Designing a nanobody against a DUF6922 domain

The target was a DUF6922 domain-containing protein from the Microgenomates group, possibly a single domain of a longer chain. Its site was mostly helical, with a few loop residues, and mixed aromatic and aliphatic side chains with lysines and arginines. The binder was a 118-residue nanobody, numbered sequentially along its chain rather than by an antibody scheme.

Target sequence: MGMVPKRLQAVLWSVGTDKLDLQRDKDYIIHQILAYGRWEDIKWLFSTYGMSQVKDVFVKHPAKDYYPAGFKFVSKILLRVGDALDFQKYDRFAPRVIG

Starting nanobody: EVQLVESGGGLVQPGGSLRLSCTASGMTSDNYVLGWYRQAPGNQRELAATIIFEDITNYADSVKGRFTISRDKNTVYLQMNSLKPEDTAVYYCHLAKFLHPGESYEYWGQGTQVTVSS

Backbone model:
Amino acid sequence: MGMVPKRLQAVLWSVGTDKLDLQRDKDYIIHQILAYGRWEDIKWLFSTYGMSQVKDVFVKHPAKDYYPAGFKFVSKILLRVGDALDFQKYDRFAPRVIG
Amino acid sequence: EVQLVESGGGLVQPGGSLRLSCTASGMTSDNYVLGWYRQAPGNQRELAATIIFEDITNYADSVKGRFTISRDKNTVYLQMNSLKPEDTAVYYCHLAKFLHPGESYEYWGQGTQVTVSS
């Protein structure tokens, strides 16, 4: 079984990498790396799960981890899935506008 | 600064082929997505194809099976086969540079004309 590399601990901060499971924790790992990872971490993500699984999790299981610019890059440039998505489901700090 | 130089456009008959190339210069790393967009007169610029890393490709539905994107180091290619009049457009090389989450830059070439007519 493949293990989560120790070098990802800084981006996967909620759980020790030695306790992460690639299938059980797939949604967490994908979103953390897409939202906070470096380019080499994203490369690892695609080599580990494949584009199809990454797209599937991103679209079907949104997480509020993203700043607007990060969401735009991931959805429109990296994954090419952005046209129908509601950013509010991904916005880490979705403000409530008063006034 | 990043510069993109396209070549390979021209006039071709329906059913013909063209190969576009684009050389990117001024990068200090390989943290970028390369692609080809196109814009027909009166239309918005639209994606034709992108390539991430060396092997992860995406295509517009209108060009799937006819166009192939590929990359050799700093040069990206678009092989266009079975060309149709509706493929007539200015084709733009595009580079999206990733610095870190939430910070990226996009660069565009000046474009190369592809005309498909009998």
């Amino acid at each position: 079984m493949g293990m989560v590399p120790k070098r990802l601990q800084a981006v996967l901060w909620s759980v020790g990498t030695d306790k992460l499971d690639l299938q059980r924790d797939k949604d967490y790992i994908i979103h953390q790396i897409l939202a906070y990872g470096r380019w080499e971490d994203i490369k690892w993500l695609f080599s580990t799960y494949g584009m199809s699984q990454v797209k599937d999790v991103f679209v079907k299981h949104p997480a509020k981890d993203y700043y607007p610019a990060g969401f735009k890059f991931v959805s429109k440039i990296l994954l090419r899935v952005g046209d129908a998505l509601d950013f509010q489901k991904y916005d880490r700090f979705a403000p409530r506008v008063i006034g | 600064e990043v510069q993109l130089v396209e070549s390979g456009g021209g006039l071709v008959q329906p059913g013909g082929s063209l190969r576009l190339s684009c050389t990117a210069s001024g990068m200090t790393s390989d943290n970028y997505v390369l692609g080809w967009y196109r814009q027909a007169p009166g239309n918005q610029r639209e994606l034709a194809a992108t390539i991430i890393f060396e092997d992860i490709t995406n295509y517009a539905d209108s060009v799937k099976g006819r166009f192939t994107i590929s990359r050799d180091k700093n040069t990206v290619y678009l092989q266009m086969n079975s060309l149709k009049p509706e493929d007539t457009a200015v084709y733009y090389c595009h580079l999206a540079k990733f610095l870190h989450p939430g910070e990226s830059y996009e660069y565009w070439g000046q474009g190369t004309q592809v005309t498909v007519s009998s």

At the start, the binder's CDR2 lay against the target's W39, F46 and L78, its CDR3 reached F73 and I77, and its framework met R80. All structures here were computed, and every effect on binding was a prediction from the modelled interface, not a measurement. Mutations were always made in the binder, on the best design so far, called the parent, and were carried forward only when they improved on it.

1. In simulations of the complex, the F98->Y + S104->F variant was predicted to bind more favorably than the starting nanobody. In CDR3, Y98 kept the old ring's contacts with the target's R38, W39, I42 and F73, and added a hydrogen bond to the G37 backbone. The small S104 had met only the target's F73, whereas F104 also covered A69, K72 and I77. Either gain could have helped, and this design became the parent.

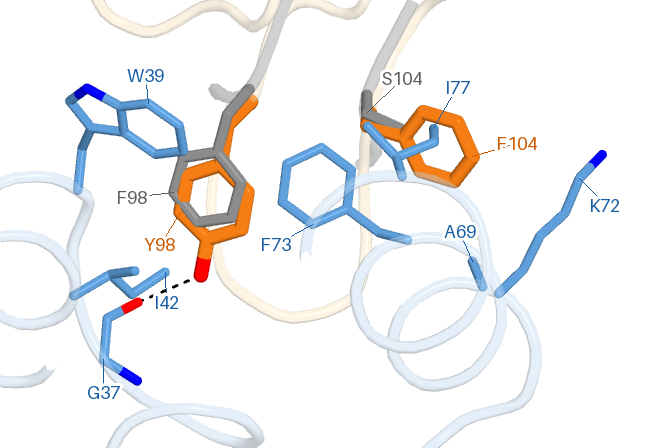
F98->Y + S104->F are shown near the target's G37, W39 and F73, with old side chains gray, new ones orange and target residues blue. Throughout, dashed lines are the polar contacts of just the one model drawn; the description keeps to bonds found in a majority of the models.

2. For N31->F + T50->Y + Y98->W + P101->S, the predicted strength of binding shrank. W98 lost the target's I42 and the hydrogen bond to G37, and S101 let go of Y36. In CDR1, F31 lay on the target's W39 as the asparagine had. Y50 in CDR2 newly reached the target's L78 backbone and R80, but this apparently did not offset the losses.

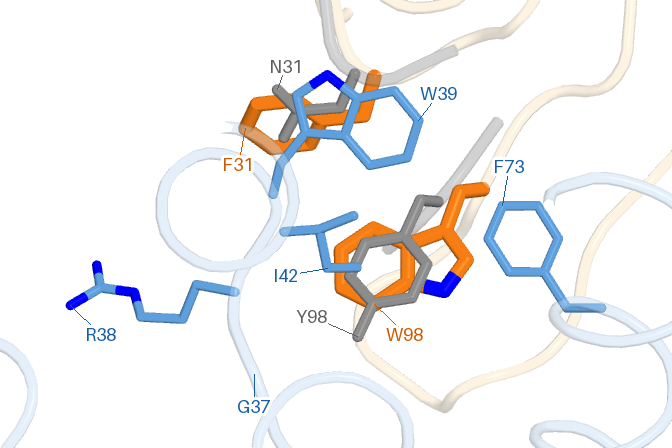
Y98->W and N31->F are shown with the target's G37, W39 and F73.

3. The computed binding call for F53->L + I56->L + Y98->W + P101->A was weaker than the parent's. In CDR2, F53 had spanned the target's W39, I42, K43 and F46, but L53 reached only K43. W98 held just the target's W39 and F73, A101 only grazed the surface, and L56 stayed on F46. The thinner packing at 53 and 98 was a plausible cause.

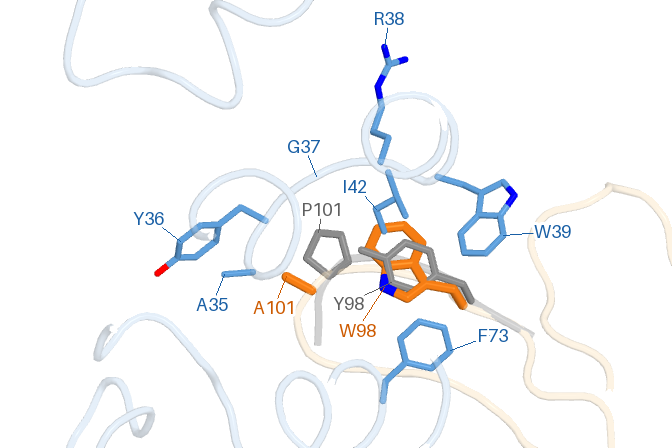
Y98->W and P101->A are shown with the target's Y36, W39 and F73.

4. In simulations, I52->M + P101->F + F104->Y + Y105->E was predicted to bind about as favorably as the parent. M52 in CDR2 added the target's F46 to W39 and L78, while Y104 gave up A69 and I77, and F101 left Y36. Position 105 made no lasting contact either way. Gains and losses may have cancelled, and the parent stayed.

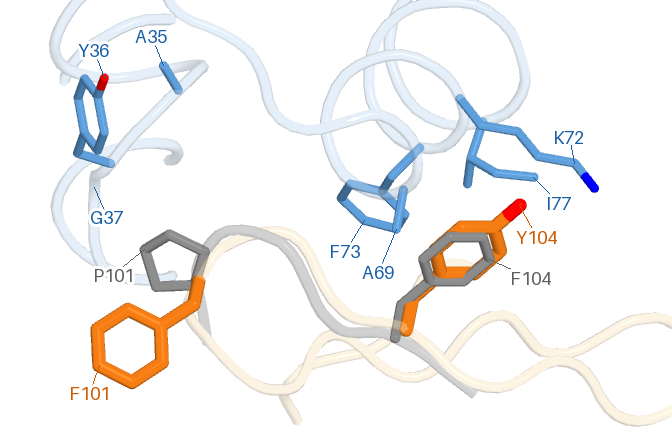
F104->Y and P101->F are shown with the target's Y36, K72 and F73.

5. With N58->D + Y98->F + G102->N + F104->L, predicted binding strength persisted. D58 in CDR2 formed a salt bridge with the target's R80, and N102 in CDR3 gained Y67 and a hydrogen bond to the A69 backbone. F98 shifted toward the target's A69 and G70, staying on F73 but losing the G37 bond. L104 kept the target's K72, F73 and I77, suggesting that leucine could stand in for the ring here.

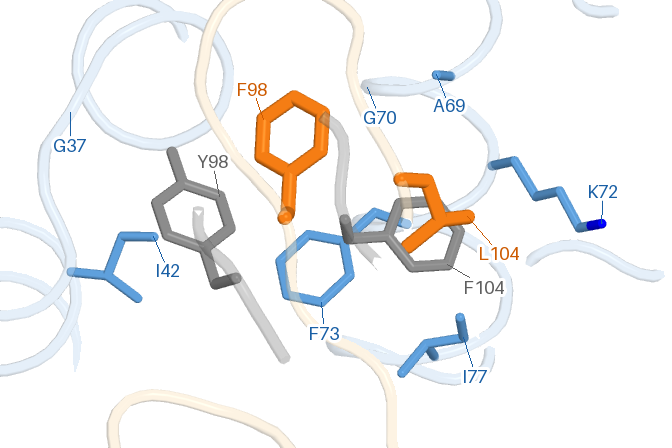
Y98->F and F104->L are shown with the target's G70, F73 and I77.

6. The call for D30->N + Y98->T was a weakening of predicted binding. The short, branched T98 kept only the target's F73, losing R38, W39, I42 and the G37 bond. In CDR1, N30 barely met the target's W39, with which D30 had made a backbone hydrogen bond. Losing the ring was the likelier cause, though the two mutations were not separated.

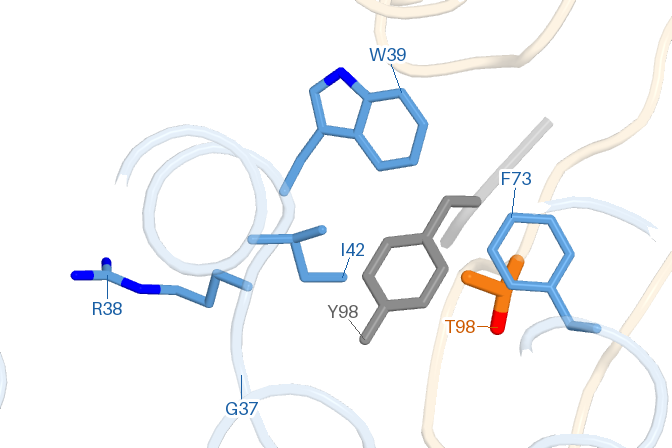
Y98->T is shown with the target's G37, W39, I42 and F73.

7. In the modelled complex, F53->Y + N58->S was expected to bind about as well as the parent. Y53 lost the target's I42 but still lay on W39, K43 and F46, and added hydrogen bonding to the backbone there. S58 only brushed the target's R80. Position 53 therefore seemed to accept either ring.

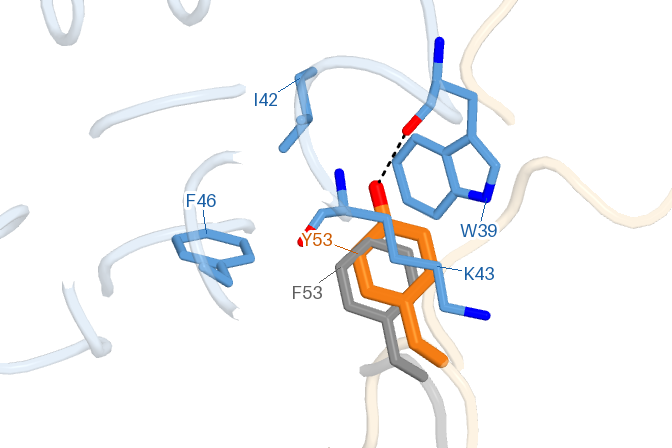
F53->Y is shown with the target's W39, I42, K43 and F46.

8. For D30->S + F53->D + Y98->G + P101->S, predicted binding strength shrank sharply, and the binder shifted on the target. D53 made a salt bridge with the target's K43 but abandoned W39, I42 and F46. G98, having no side chain, scarcely touched the target's F73, and the contacts at 30 and 101 faded. One exposed charge pair was probably a poor exchange for two aromatic rings.

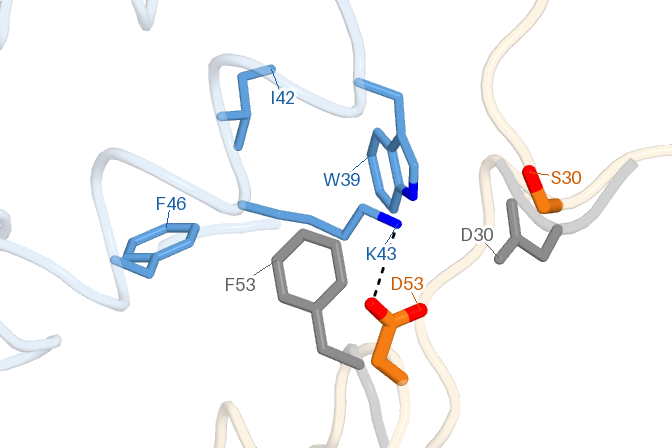
F53->D and D30->S are shown with the target's W39, K43 and F46.

9. The computed call for N31->M + Y32->I + F53->E + E106->Y was far weaker binding. No reliable pose emerged, so new contacts could not explain the result. In the parent, F53 had covered a largely hydrophobic patch, E106 in CDR3 had paired with the target's K72, and N31 and, faintly, Y32 had touched W39.

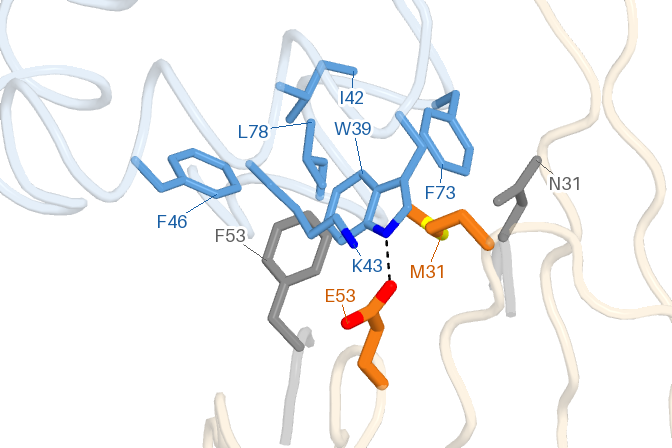
F53->E and N31->M are shown with the target's W39, I42 and F46.

10. In simulations, I56->W + Y98->W + G102->V + F104->M was predicted to bind less favorably than the parent. W56 extended from the target's F46 to M51, and V102 reached Y67. However, W98 left the target's G37, R38 and W39 for A35 and G70, and M104 lost A69 and I77. Tryptophan at 98 had again accompanied a loss, perhaps because it was too bulky to sit where tyrosine did.

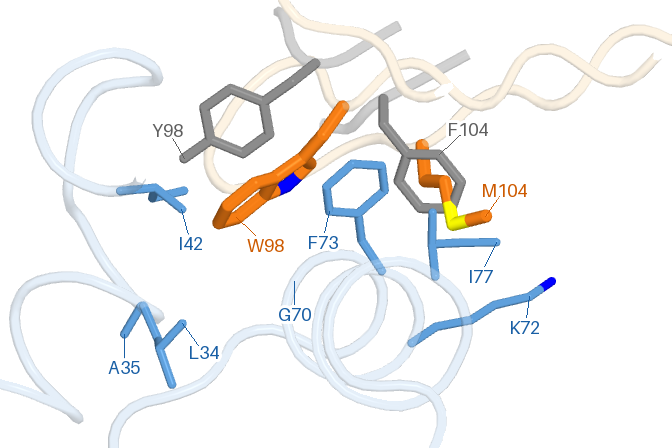
Y98->W and F104->M are shown with the target's A35, I42 and F73.

11. With V33->I + F53->I + Y98->F + E106->D, predicted binding strength fell. Like leucine before it, I53 reached only the target's K43. F98 kept its packing but could not hydrogen-bond to the target's G37, and the shorter D106 lost the salt bridge to K72. In CDR1, I33 traded the target's I77 for W39, F73 and L78. Since F98 had been tolerated in design 5, the missing ring at 53 was a stronger suspect.

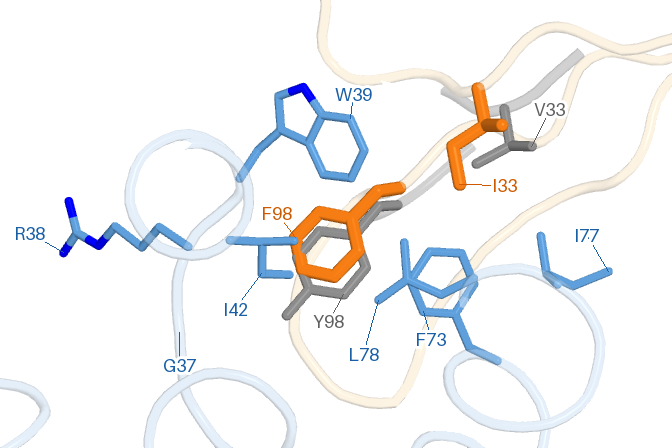
Y98->F and V33->I are shown with the target's W39, F73 and I77.

12. The computed binding call for S29->G + N58->Q + H100->S + P101->S was essentially unchanged. N58 had only rested on the target's R80; the longer Q58 also met M51 and hydrogen-bonded to K55 and the L78 backbone. Meanwhile S101 lost the target's Y36 and F104 lost I77, possibly cancelling the gain. Positions 29 and 100 made no stable contact.

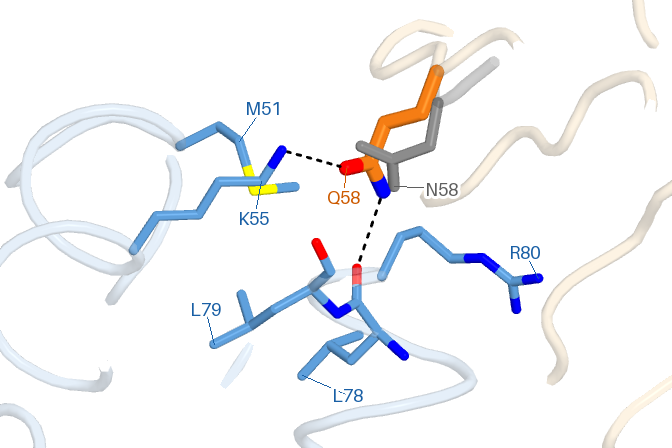
N58->Q is shown with the target's M51, K55, L78 and R80.

13. In simulations, E54->F + N58->Q + G102->T + E103->A was predicted to bind more favorably, and this design became the parent. Q58 again bonded to the target's K55 and L78 backbone, and the binder's V33 gained W39 and F73. F54 in CDR2 found no stable partner, T102 and A103 only skimmed the target's A69, and Y98 lost G37, R38 and W39. With Q58 already seen in a neutral design, the contacts did not clearly explain the gain.

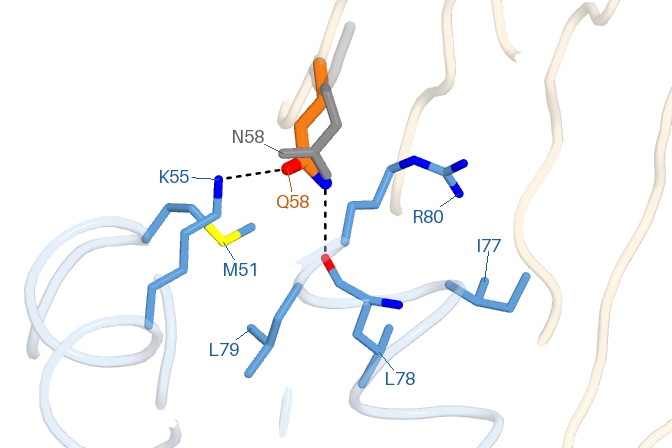
N58->Q is shown with the target's K55, L78 and R80.

14. For S29->G + I52->M + K97->L + P101->S, predicted binding strength grew, making this design the parent. Replacing proline freed a backbone NH at 101, and S101 traded contact with the target's Y67 for a backbone-to-backbone hydrogen bond with G70. M52 moved from the target's W39 and L78 to F46, while G29 and L97 made no stable contact. The binder's F54 now settled on K43 and S47, and its D30 paired with K43. Serine at 101 had also appeared in neutral and losing designs, so the benefit probably depended on the combination.

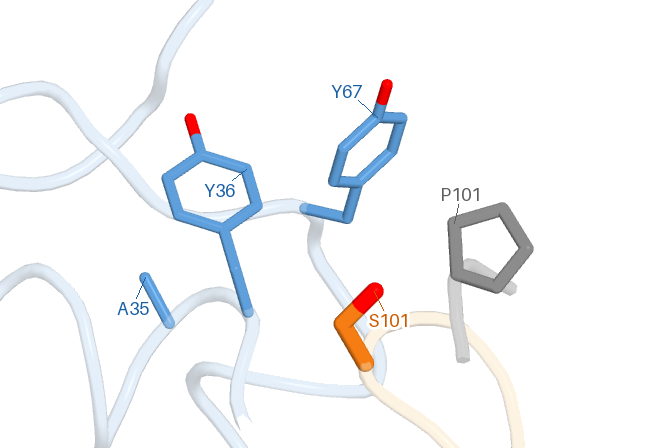
P101->S is shown with the target's A35, Y36 and Y67.

15. The computed call for D30->E + N31->Y + F54->S + S101->F was weaker binding. E30 lost the aspartate's links to the target's W39 and K43, and S54 no longer reached K43 or S47. F101 exchanged the bond to the target's G70 for packing on Y36 and Y67, and Y31 added R38 and a bond to the W39 backbone. These additions apparently could not replace the contacts given up.

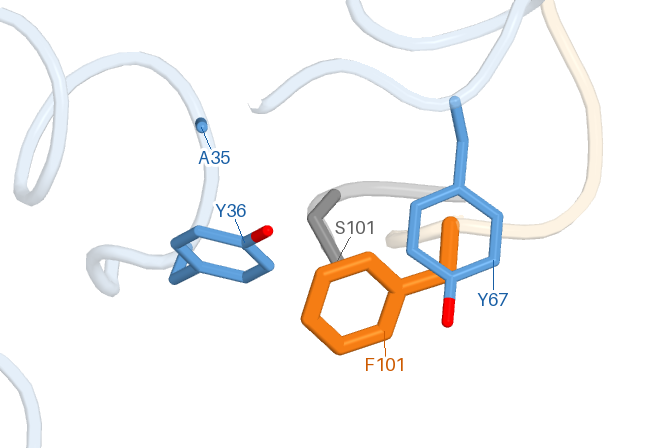
S101->F is shown with the target's A35, Y36 and Y67.

16. In the modelled complex, Y32->V + F53->D + H94->L + F104->A was expected to bind far less favorably than the parent. D53 again kept only the target's K43, through a salt bridge, and A104 held F73 but lost A69 and K72. The binder's D30 and F54 also came away from K43. Positions 32 and 94 were marginal before and after, so the two lost phenylalanines were the likelier cause.

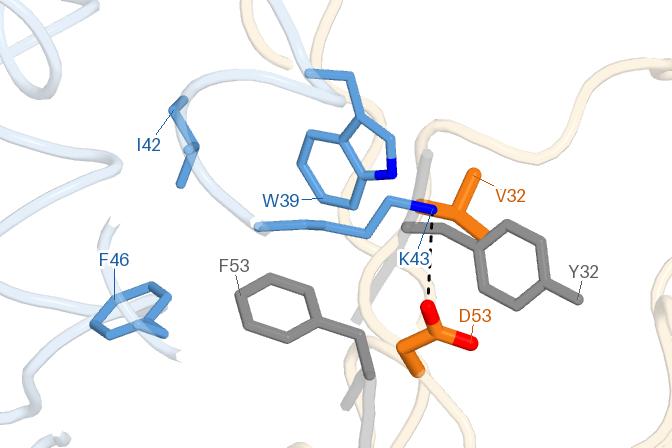
F53->D and Y32->V are shown with the target's W39, K43 and F46.

17. With F54->Y + A96->W + S101->T + F104->I, predicted binding strength dropped steeply. Y54 lost the target's K43 and S47, and I104 kept only F73. T101 bonded to the target's A35 backbone instead of G70, while W96 in CDR3 added F73 to I77. Such a bulky replacement for alanine may have displaced the binder, whose D30 and Q58 also lost their links to the target's K43 and K55.

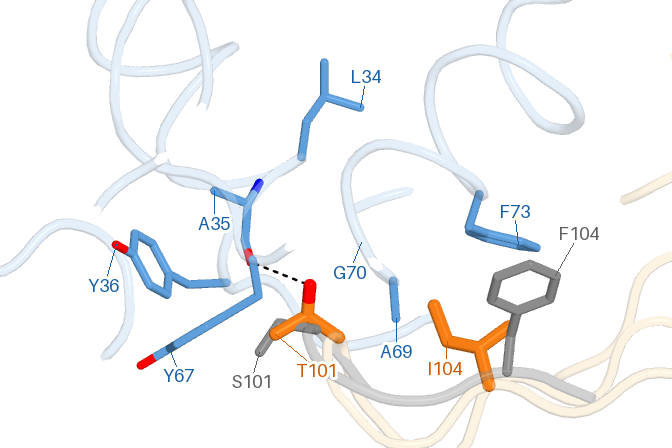
S101->T and F104->I are shown with the target's A35, Y67 and F73.

18. The prediction for N31->H + F53->L + A103->K + F104->Y was much weaker binding. L53 kept only the target's W39, and the binder's D30 lost its salt bridge to K43. H31 and K103 made much the same contacts as their predecessors, and Y104 even added the target's I77. Losing the ring at 53 was the most plausible cause, though a new lysine near the target's K72 may also have hurt.

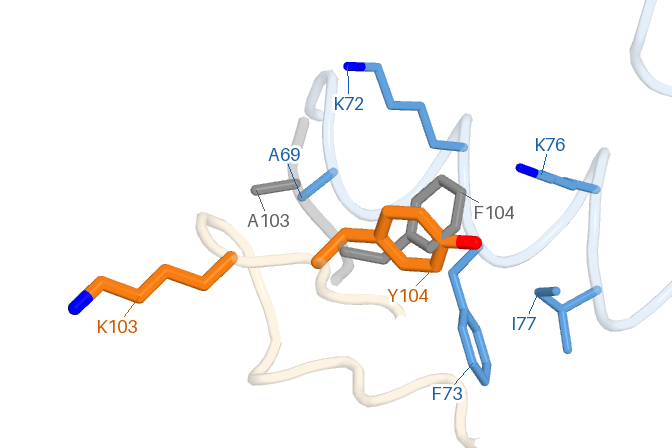
F104->Y and A103->K are shown with the target's A69, K72 and F73, the old binder laid onto the new pose.

The best overall was design 14, which had a confidently modelled interface and was predicted to bind far better than the start. It carried S29->G + I52->M + E54->F + N58->Q + K97->L + F98->Y + P101->S + G102->T + E103->A + S104->F.

Final nanobody: EVQLVESGGGLVQPGGSLRLSCTASGMTGDNYVLGWYRQAPGNQRELAATIMFFDITQYADSVKGRFTISRDKNTVYLQMNSLKPEDTAVYYCHLALYLHSTAFYEYWGQGTQVTVSS

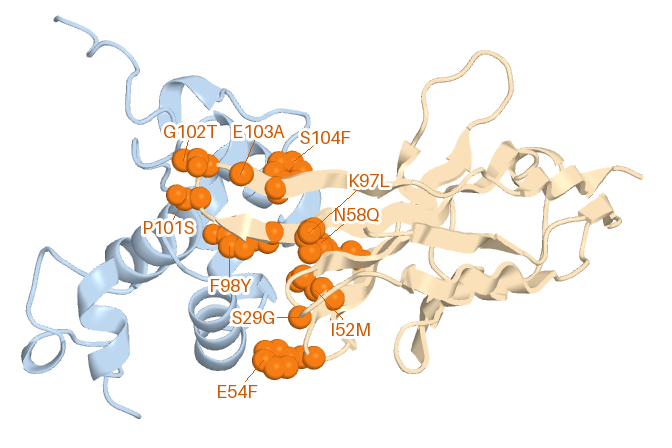
The whole final complex is shown, with the target pale blue, the binder pale orange and side chains that differ from the start as orange spheres.

The predictions favored an interface carried by three binder positions, although no mutation was tested alone. Position 53 wanted phenylalanine or tyrosine over the target's W39, K43 and F46. Position 98 suited the same rings, with tyrosine lying among the target's R38, W39, I42 and F73 and able to bond to G37. Position 104 did best with phenylalanine across the target's A69, K72 and F73, while leucine and tyrosine each appeared in a neutral design.

Around this core, the favored design set D30 and F54 against the target's K43, M52 and I56 on F46, Q58 between K55 and the L78 backbone, and the backbone of S101 against G70. The predictions argued against aliphatic or acidic residues at 53, even where a salt bridge formed, and against tryptophan or small residues at 98. Less firmly, they also disfavored alanine, isoleucine or methionine at 104 and extra bulk at 96.